The target is a DUF2147 domain-containing protein from Candidatus Paracaedibacteraceae: MKTFFSMILMTGAVFAFNPEGYWFTANNDAKVHITKRGDALFGTIVDLKEKCRDGKPKVDMETNQPTIGLEIVKNFKPDGENRWAEGTVRDPKEGKTYSGTIEMPNDNQLHLRGFVGIELFGRTSEWHRATKDAKIPGSESDTTCSK

The starting design was a 76-residue minibinder: SNMTAEEIKELIETLEAQKEIAIDHRDNNDDGALAQVFGPPKGDPYSRFVRENADLIIRILEIKIEILKEELKKVQ

In silico complex, binder last:
């Protein structure tokens, strides 16, 4: 009689969701492209729902840099399964930068928490995956700001 | 070690921002601090904890801020 015993493989656990790609922010105000540099996450605004203010392209309130092209997600380091921490997130409307954490409950949702000091004092934003070519719902197709 | 006036001011600003966030969670203020960037308060565990313990958290922050304001007077 042939004895058969199973070997438990260590490779079959949980697969990490991929944070890279394109994301619509919680209120569909922006589209963000997240990429990795090494293991750290970085994200750049690639489009805005409302591209202009007072007939001019929107800029960061503090630095006057164009909001489109601004890297608002910086240096989020791996911190367990589907979680990144020790990063920063900038709000160009306020011109302020917050401490941040990222968590992915599934491949199509990204939860970005911004906070002051410790995570207790903050808010979580729910971002939804978008395709590269998807337009922000309700956005203008014309990028000319002159009136 | 003694804090400089600038270090004390920065810490006060941090604690004031934390207090504002706690008040917004207590009052369910959808237009408060961080709400424009991150949306209204959610039912997440952090927001629930702050809301359920808001009076104590806010009082602790107020006491810390008052102590630091008195310390700032001494070093200016």
């Amino acid at each position: 009689m042939k004895t058969f015993f199973s070997m438990i493989l260590m490779t079959g656990a949980v697969f990490a969701f991929n944070p890279e790609g394109y994301w619509f922010t919680a209120n569909n105000d922006a589209k963000v492209h997240i990429t990795k540099r090494g293991d750290a996450l970085f994200g750049t605004i690639v489009d805005l729902k409302e591209k202009c203010r007072d007939g001019k392209p929107k800029v960061d309130m503090e630095t006057n840099q164009p909001t489109i092209g601004l890297e608002i997600v910086k240096n989020f380091k791996p911190d367990g399964e589907n979680r990144w921490a020790e990063g920063t997130v900038r709000d160009p409307k306020e011109g302020k930068t917050y401490s941040g954490t990222i968590e992915m409950p599934n491949d199509n949702q990204l939860h970005l928490r911004g906070f002051v000091g410790i995570e207790l004092f903050g808010r979580t934003s729910e971002w939804h995956r978008a395709t590269k070519d998807a337009k922000i719902p309700g956005s203008e197709s014309d990028t000319t700001c002159s009136k | 070690s003694n804090m400089t006036a600038e270090e004390i001011k920065e810490l006060i600003e941090t604690l004031e921002a934390q207090k504002e966030i706690a008040i917004d969670h207590r009052d369910n203020n959808d237009d408060g601090a961080l709400a424009q960037v991150f949306g209204p308060p959610k039912g997440d565990p952090y927001s629930r904890f702050v809301r359920e313990n808001a009076d104590l958290i806010i009082r602790i922050l107020e006491i810390k801020i008052e102590i630091l304001k008195e310390e700032l007077k001494k070093v200016q």

The site on the target combined several strands, carrying Arg113 and Arg123, with neighboring loops, one of which displayed Val116, Glu119, Leu120 and Phe121. The binder's first and third helices met that loop, and its second helix lay against the strands. All structures and outcomes described here were predicted by computation, and none was checked by experiment.

The first mutant, T14I with H25K, underperformed the starting design in silico. Both substitutions were in the first helix, where position 14 only grazed target Val116 with either side chain. Lys25 kept the hydrogen bond from His25 to the target's Gly122 backbone but brought a positive charge near target Arg123, which lost its contacts with binder Asn29 and Pro41. Repulsion was a plausible cause, though neither substitution was tried alone.

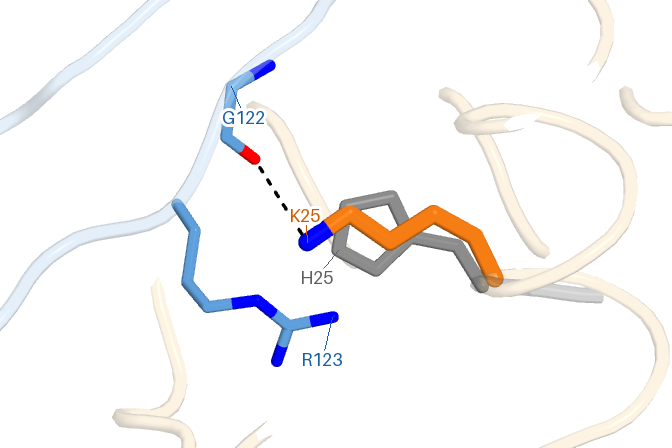
H25K is shown by target Gly122 and Arg123, with the old side chain gray, the new one orange and target residues blue. Here and below, any dashes link polar atoms that lie close in one sampled model; the discussion ignores those that don't recur across predictions.

K42R, in the loop after the second helix, was predicted to be neutral. Lys42 had only brushed target Thr124 and Glu126. Arginine rested against Thr124, and the backbone of binder Gly39 gained a hydrogen bond to target Arg123, but the extra contact brought no advantage and the starting design was kept.

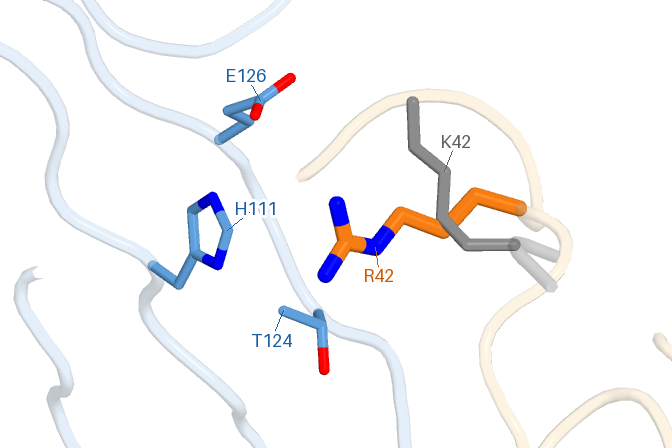
K42R is shown with target His111, Thr124 and Glu126.

Combining V37A in the second helix with Y46D in the third gave a predicted loss. Val37 had leaned on target Asp91, whereas alanine found no stable partner. Tyr46 had covered target Arg113, Glu119 and Leu120. Aspartate still touched Leu120 but placed a negative charge beside Glu119, a mismatch that may have contributed to the loss.

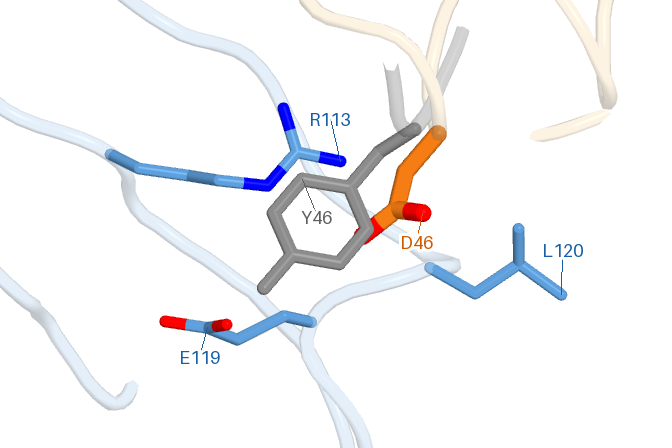
Y46D is shown with target Arg113, Glu119 and Leu120.

F38M, in the second helix, was expected neither to help nor to hurt. Phe38 had nestled among target Val89, Leu112, Gly114, Arg123 and Ser125. Methionine gave up Val89 and Gly114 but added a backbone hydrogen bond to Ser125, while binder Val37 reached target Ile72 and Trp127. A flexible hydrophobic side chain could apparently stand in for the ring, although Phe38 was retained.

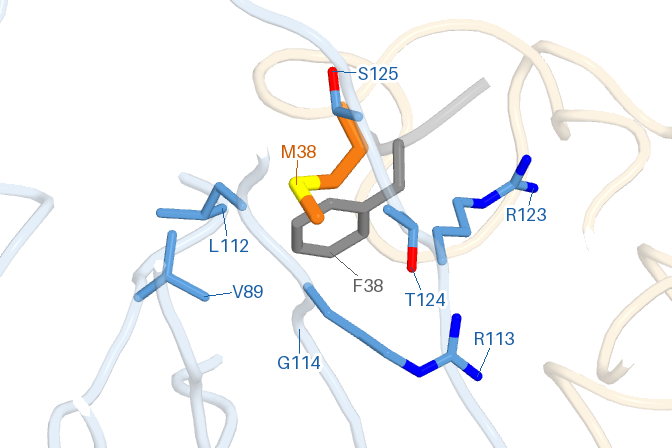
F38M is shown among target residues including Val89, Leu112, Arg123 and Ser125.

A large predicted loss followed Q18F in the first helix. Gln18 had both lain against target Val116 and Phe121 and formed a hydrogen bond to the Val116 backbone. Phenylalanine kept the packing and added target Gly117, but its ring could not make that bond, and binder Ala17 and Leu61 lost their contacts with the same loop. Even beside hydrophobic side chains, the target's backbone seemed to need a polar partner.

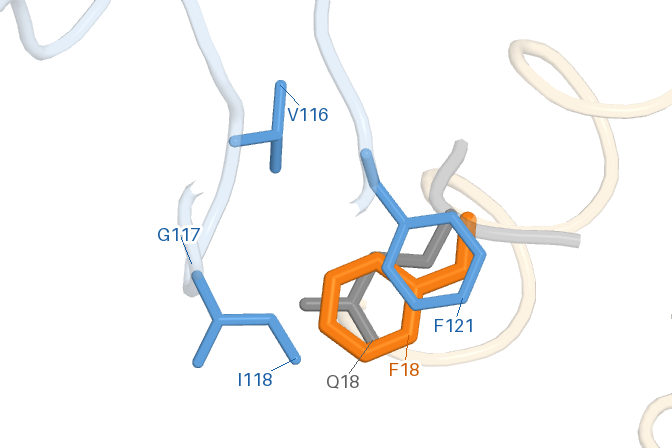
Q18F is shown with target Val116, Gly117, Ile118 and Phe121.

The double mutant I21R and F49Q was predicted to be strongly deleterious. Ile21, in the first helix, had packed against target Val116 and Phe121, and Phe49, in the third, against target Leu120. The mutant could not be placed on the target with confidence, so its contacts were unknown. Putting charged and polar groups against this hydrophobic loop probably undermined the interface, but the share of each substitution could not be separated.

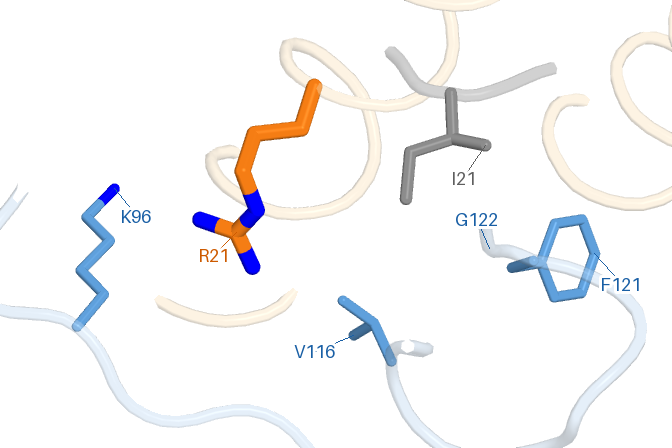
I21R is overlaid on the earlier design's pose, near target Lys96, Val116, Phe121 and Gly122.

G39A together with F49V was expected to hurt. Gly39, just past the second helix, had skimmed target Arg123, while alanine lightly touched target Ala26, Asn27, Thr124 and Ser125. Val49 still met target Leu120. Binder Val37 gained a backbone hydrogen bond to target Ser125, and Pro41 lost contact with Arg123. Either a less flexible loop or thinner cover over Leu120 could have been responsible.

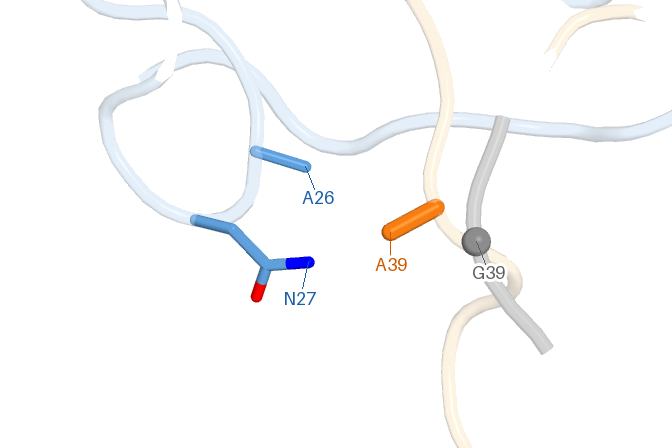
G39A is shown with target Ala26 and Asn27.

L61F, in the third helix, underperformed by a wide margin in silico. Leucine and phenylalanine both packed against target Phe121, and the backbone of binder Gly39 even gained a hydrogen bond to target Arg123. The contacts did not explain the result, though the larger, stiffer ring may have fitted poorly.

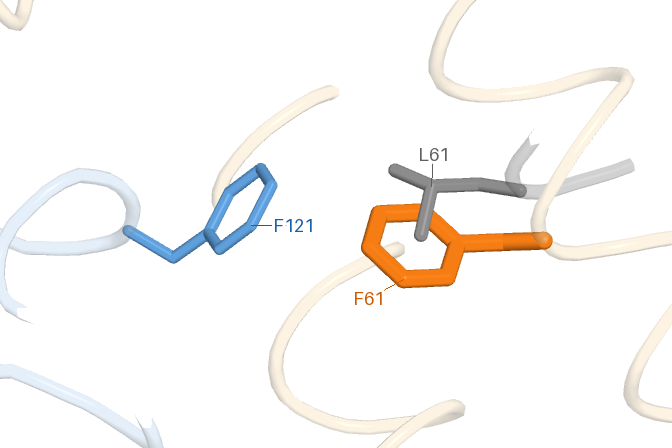
L61F is shown with target Phe121.

A35S, in the second helix, made no appreciable predicted difference and was not kept. Ala35 had sat against target Arg123, whereas the serine hydroxyl bonded to target Asp91. Binder Asp31 gained a salt bridge to Arg123, but Leu34 lost target Tyr98 and Phe38 lost target Val89. The polar gains and packing losses may have offset each other.

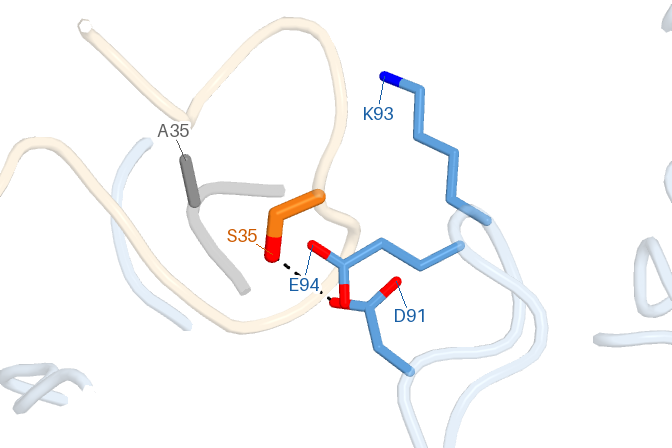
A35S is shown near target Asp91, Lys93 and Glu94, with the old binder overlaid on the new pose.

S47D, in the third helix, was predicted to be beneficial. Ser47 had made no lasting contact with the target. Aspartate formed a salt bridge with target Arg113, which already paired with binder Asp44, and Asp44 gained a hydrogen bond to target Thr124. An arginine can engage more than one carboxylate, so the substitution probably added attraction without sacrificing an existing contact. This mutant became the best design so far.

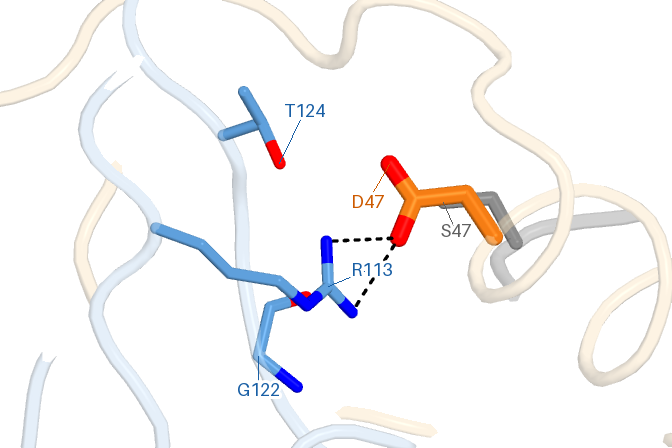
S47D is shown with target Arg113, Gly122 and Thr124.

On that background, V50F with I57Q produced a large predicted loss. Both positions lay in the third helix, where Val50 had touched target Leu120 and Ile57 target Phe121. In the mutant, both new side chains met Phe121 and the binder shifted on the target. Binder Gln18 left the Val116 backbone to bond with target Ser99, and Ile21 came against target Lys96 and Tyr98. Added bulk, added polarity or both appeared to have unseated the binder from the hydrophobic loop.

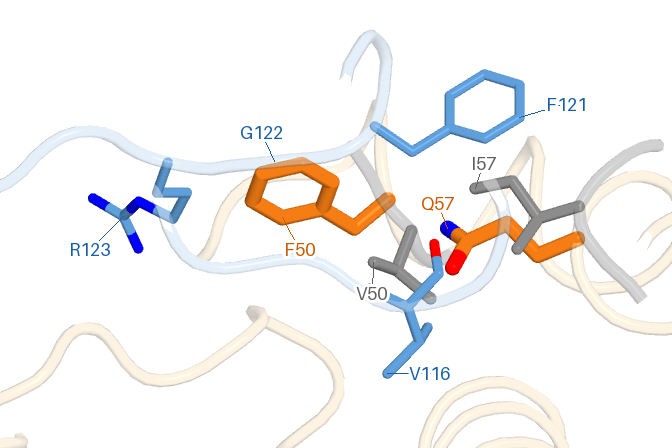
V50F and I57Q are shown near target Val116, Phe121, Gly122 and Arg123, with the old binder overlaid on the new pose.

A33V, in the second helix, was predicted to be neutral and was set aside. The backbone hydrogen bond to target Arg123 survived, and valine added packing against target Tyr98. There was evidently room for a branched side chain, but little to gain from it.

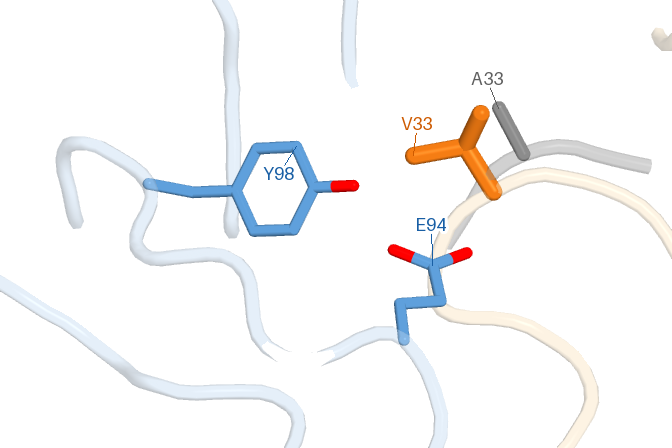
A33V is shown with target Glu94 and Tyr98.

V37A paired with Y46R outperformed the best design so far in silico. Ala37 kept the contact that valine had made with target Asp91. Like tyrosine, Arg46 lay against target Arg113, now despite a like charge, and it traded packing on Glu119 and Leu120 for a salt bridge to Glu119. Binder Phe38 extended its packing to target Tyr98, while Asn29 and Ala33 lost backbone hydrogen bonds to target Arg123. Since V37A had also accompanied the unfavorable Y46D, the contrast suggested that Glu119 preferred a positive neighbor. That comparison was imperfect, because Asp47 was now present and may have softened the repulsion from Arg113. Both substitutions were carried forward.

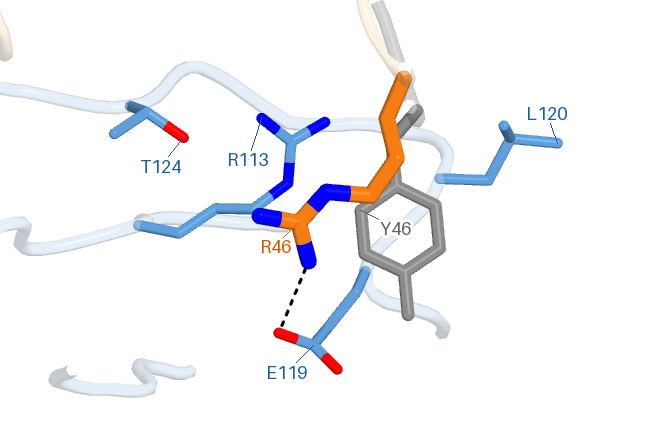
Y46R is shown with target Arg113, Glu119, Leu120 and Thr124.

Q36R, in the second helix, brought a predicted gain and was adopted. Gln36 had formed a hydrogen bond with target Lys93. Arginine lay along target Glu94 and made a salt bridge with it, which apparently outweighed the like charge of nearby target Lys96. Binder Ala35 and the Gly39 backbone also picked up contacts with target Arg123.

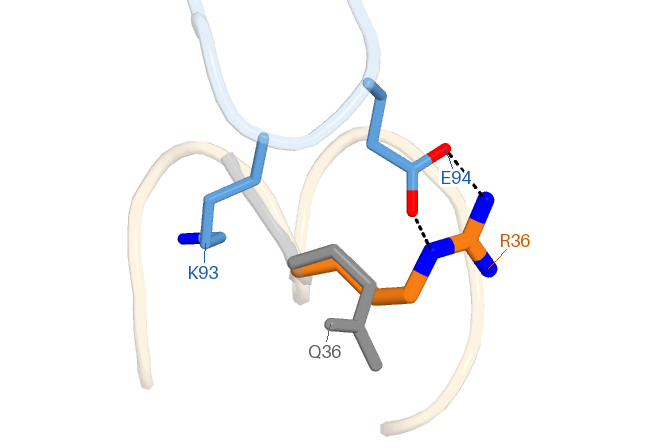
Q36R is shown with target Lys93 and Glu94.

With R48K, in the third helix, the predicted effect was neutral, and arginine stayed. Neither side chain engaged the target consistently and the charge was conserved, so the interface probably had little to respond to.

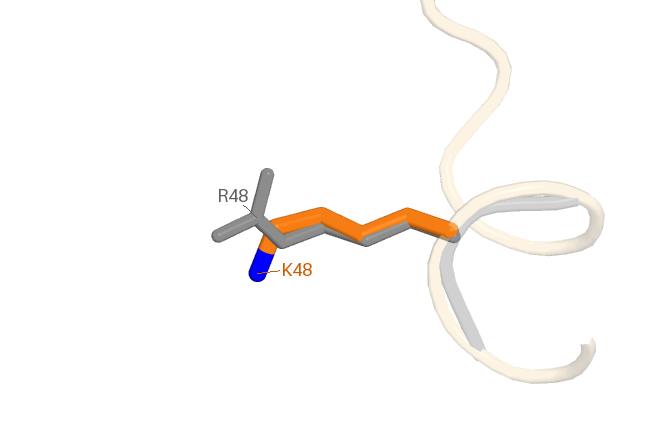
R48K is shown with no target residue close enough to be drawn.

P41N, in the loop after the second helix, performed about as well in silico as the best design so far. Pro41 had rested on target Arg123, which asparagine scarcely reached. That contact seemed dispensable, but its removal offered nothing, so proline remained.

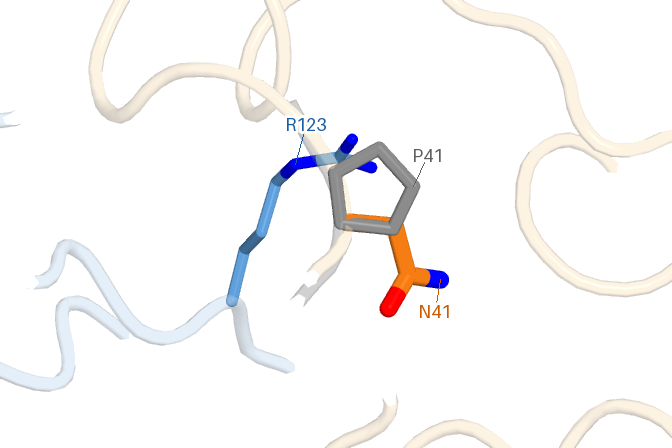
P41N is shown with target Arg123.

K42T, in the same loop, was expected to help and was carried forward. In this background Lys42 had lain against target His111, Thr124 and Glu126, whereas threonine only grazed the latter two. Binder Arg36 also stopped packing on target Glu94, and Pro41 on Arg123. These lost contacts did not account for the gain. Given the earlier neutral result with arginine, a short, uncharged residue may simply have suited this loop better than a long, basic one.

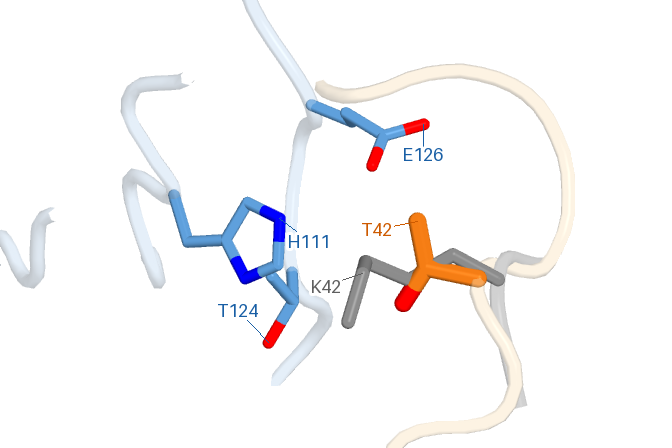
K42T is shown with target His111, Thr124 and Glu126.

R36S was predicted to be deleterious and was not kept. Serine preserved the backbone hydrogen bond to target Lys93 but, being short and uncharged, lost the salt bridge to target Glu94. Binder Leu34 and Ala35 also lost their packing on target Tyr98 and Arg123, respectively. Arginine had now fared better than both glutamine and serine, supporting the inference that charge pairing mattered here.

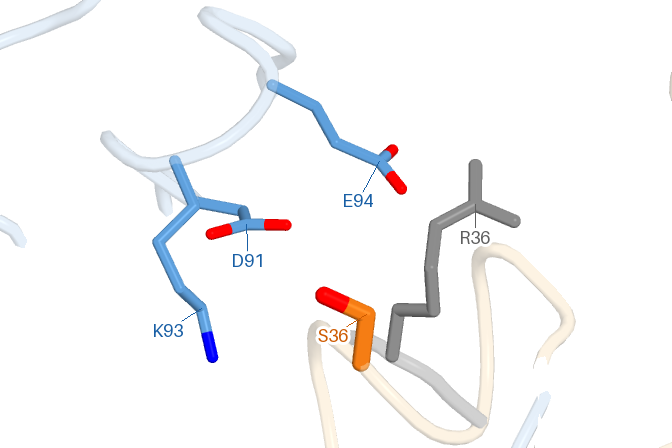
R36S is shown with target Asp91, Lys93 and Glu94.

The best design overall carried Q36R, V37A, K42T, Y46R and S47D. It far outperformed the starting design in silico, and its interface was predicted with confidence. Its sequence was: SNMTAEEIKELIETLEAQKEIAIDHRDNNDDGALARAFGPPTGDPRDRFVRENADLIIRILEIKIEILKEELKKVQ

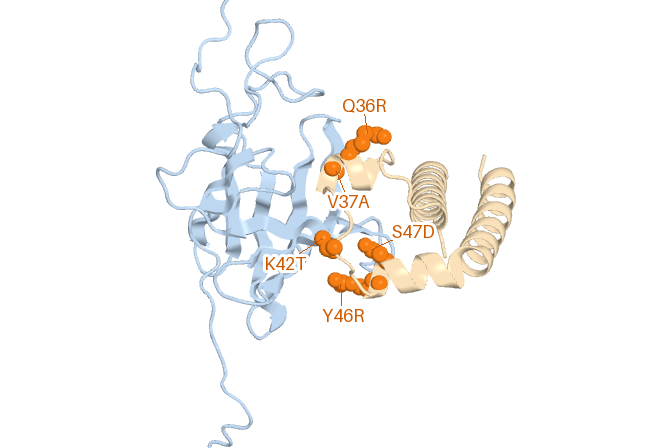
The final complex is shown with the target pale blue, the binder pale orange and the side chains that differ from the start as orange spheres.

Against this target, the predictions favor a closely fitted hydrophobic surface over Val116, Leu120 and Phe121, supplied by binder Ile21, Phe49, Val50, Ile57 and Leu61, with Gln18 bonding to the target's Val116 backbone. A large hydrophobic residue at binder position 38, phenylalanine or methionine, suits the strands around target Leu112. Around this packing, they favor complementary charges: binder Asp44 and Asp47 for target Arg113, Arg36 for target Glu94 and probably Arg46 for target Glu119. Threonine is preferred to lysine at binder position 42, while positions 33, 35, 41 and 48 tolerate the changes tried.

The predictions argue against phenylalanine at binder positions 18 and 61. Less certainly, because the evidence came from double mutants, they disfavor polar or resized side chains in the hydrophobic patch, an acid at position 46 and lysine at position 25, beside target Arg123.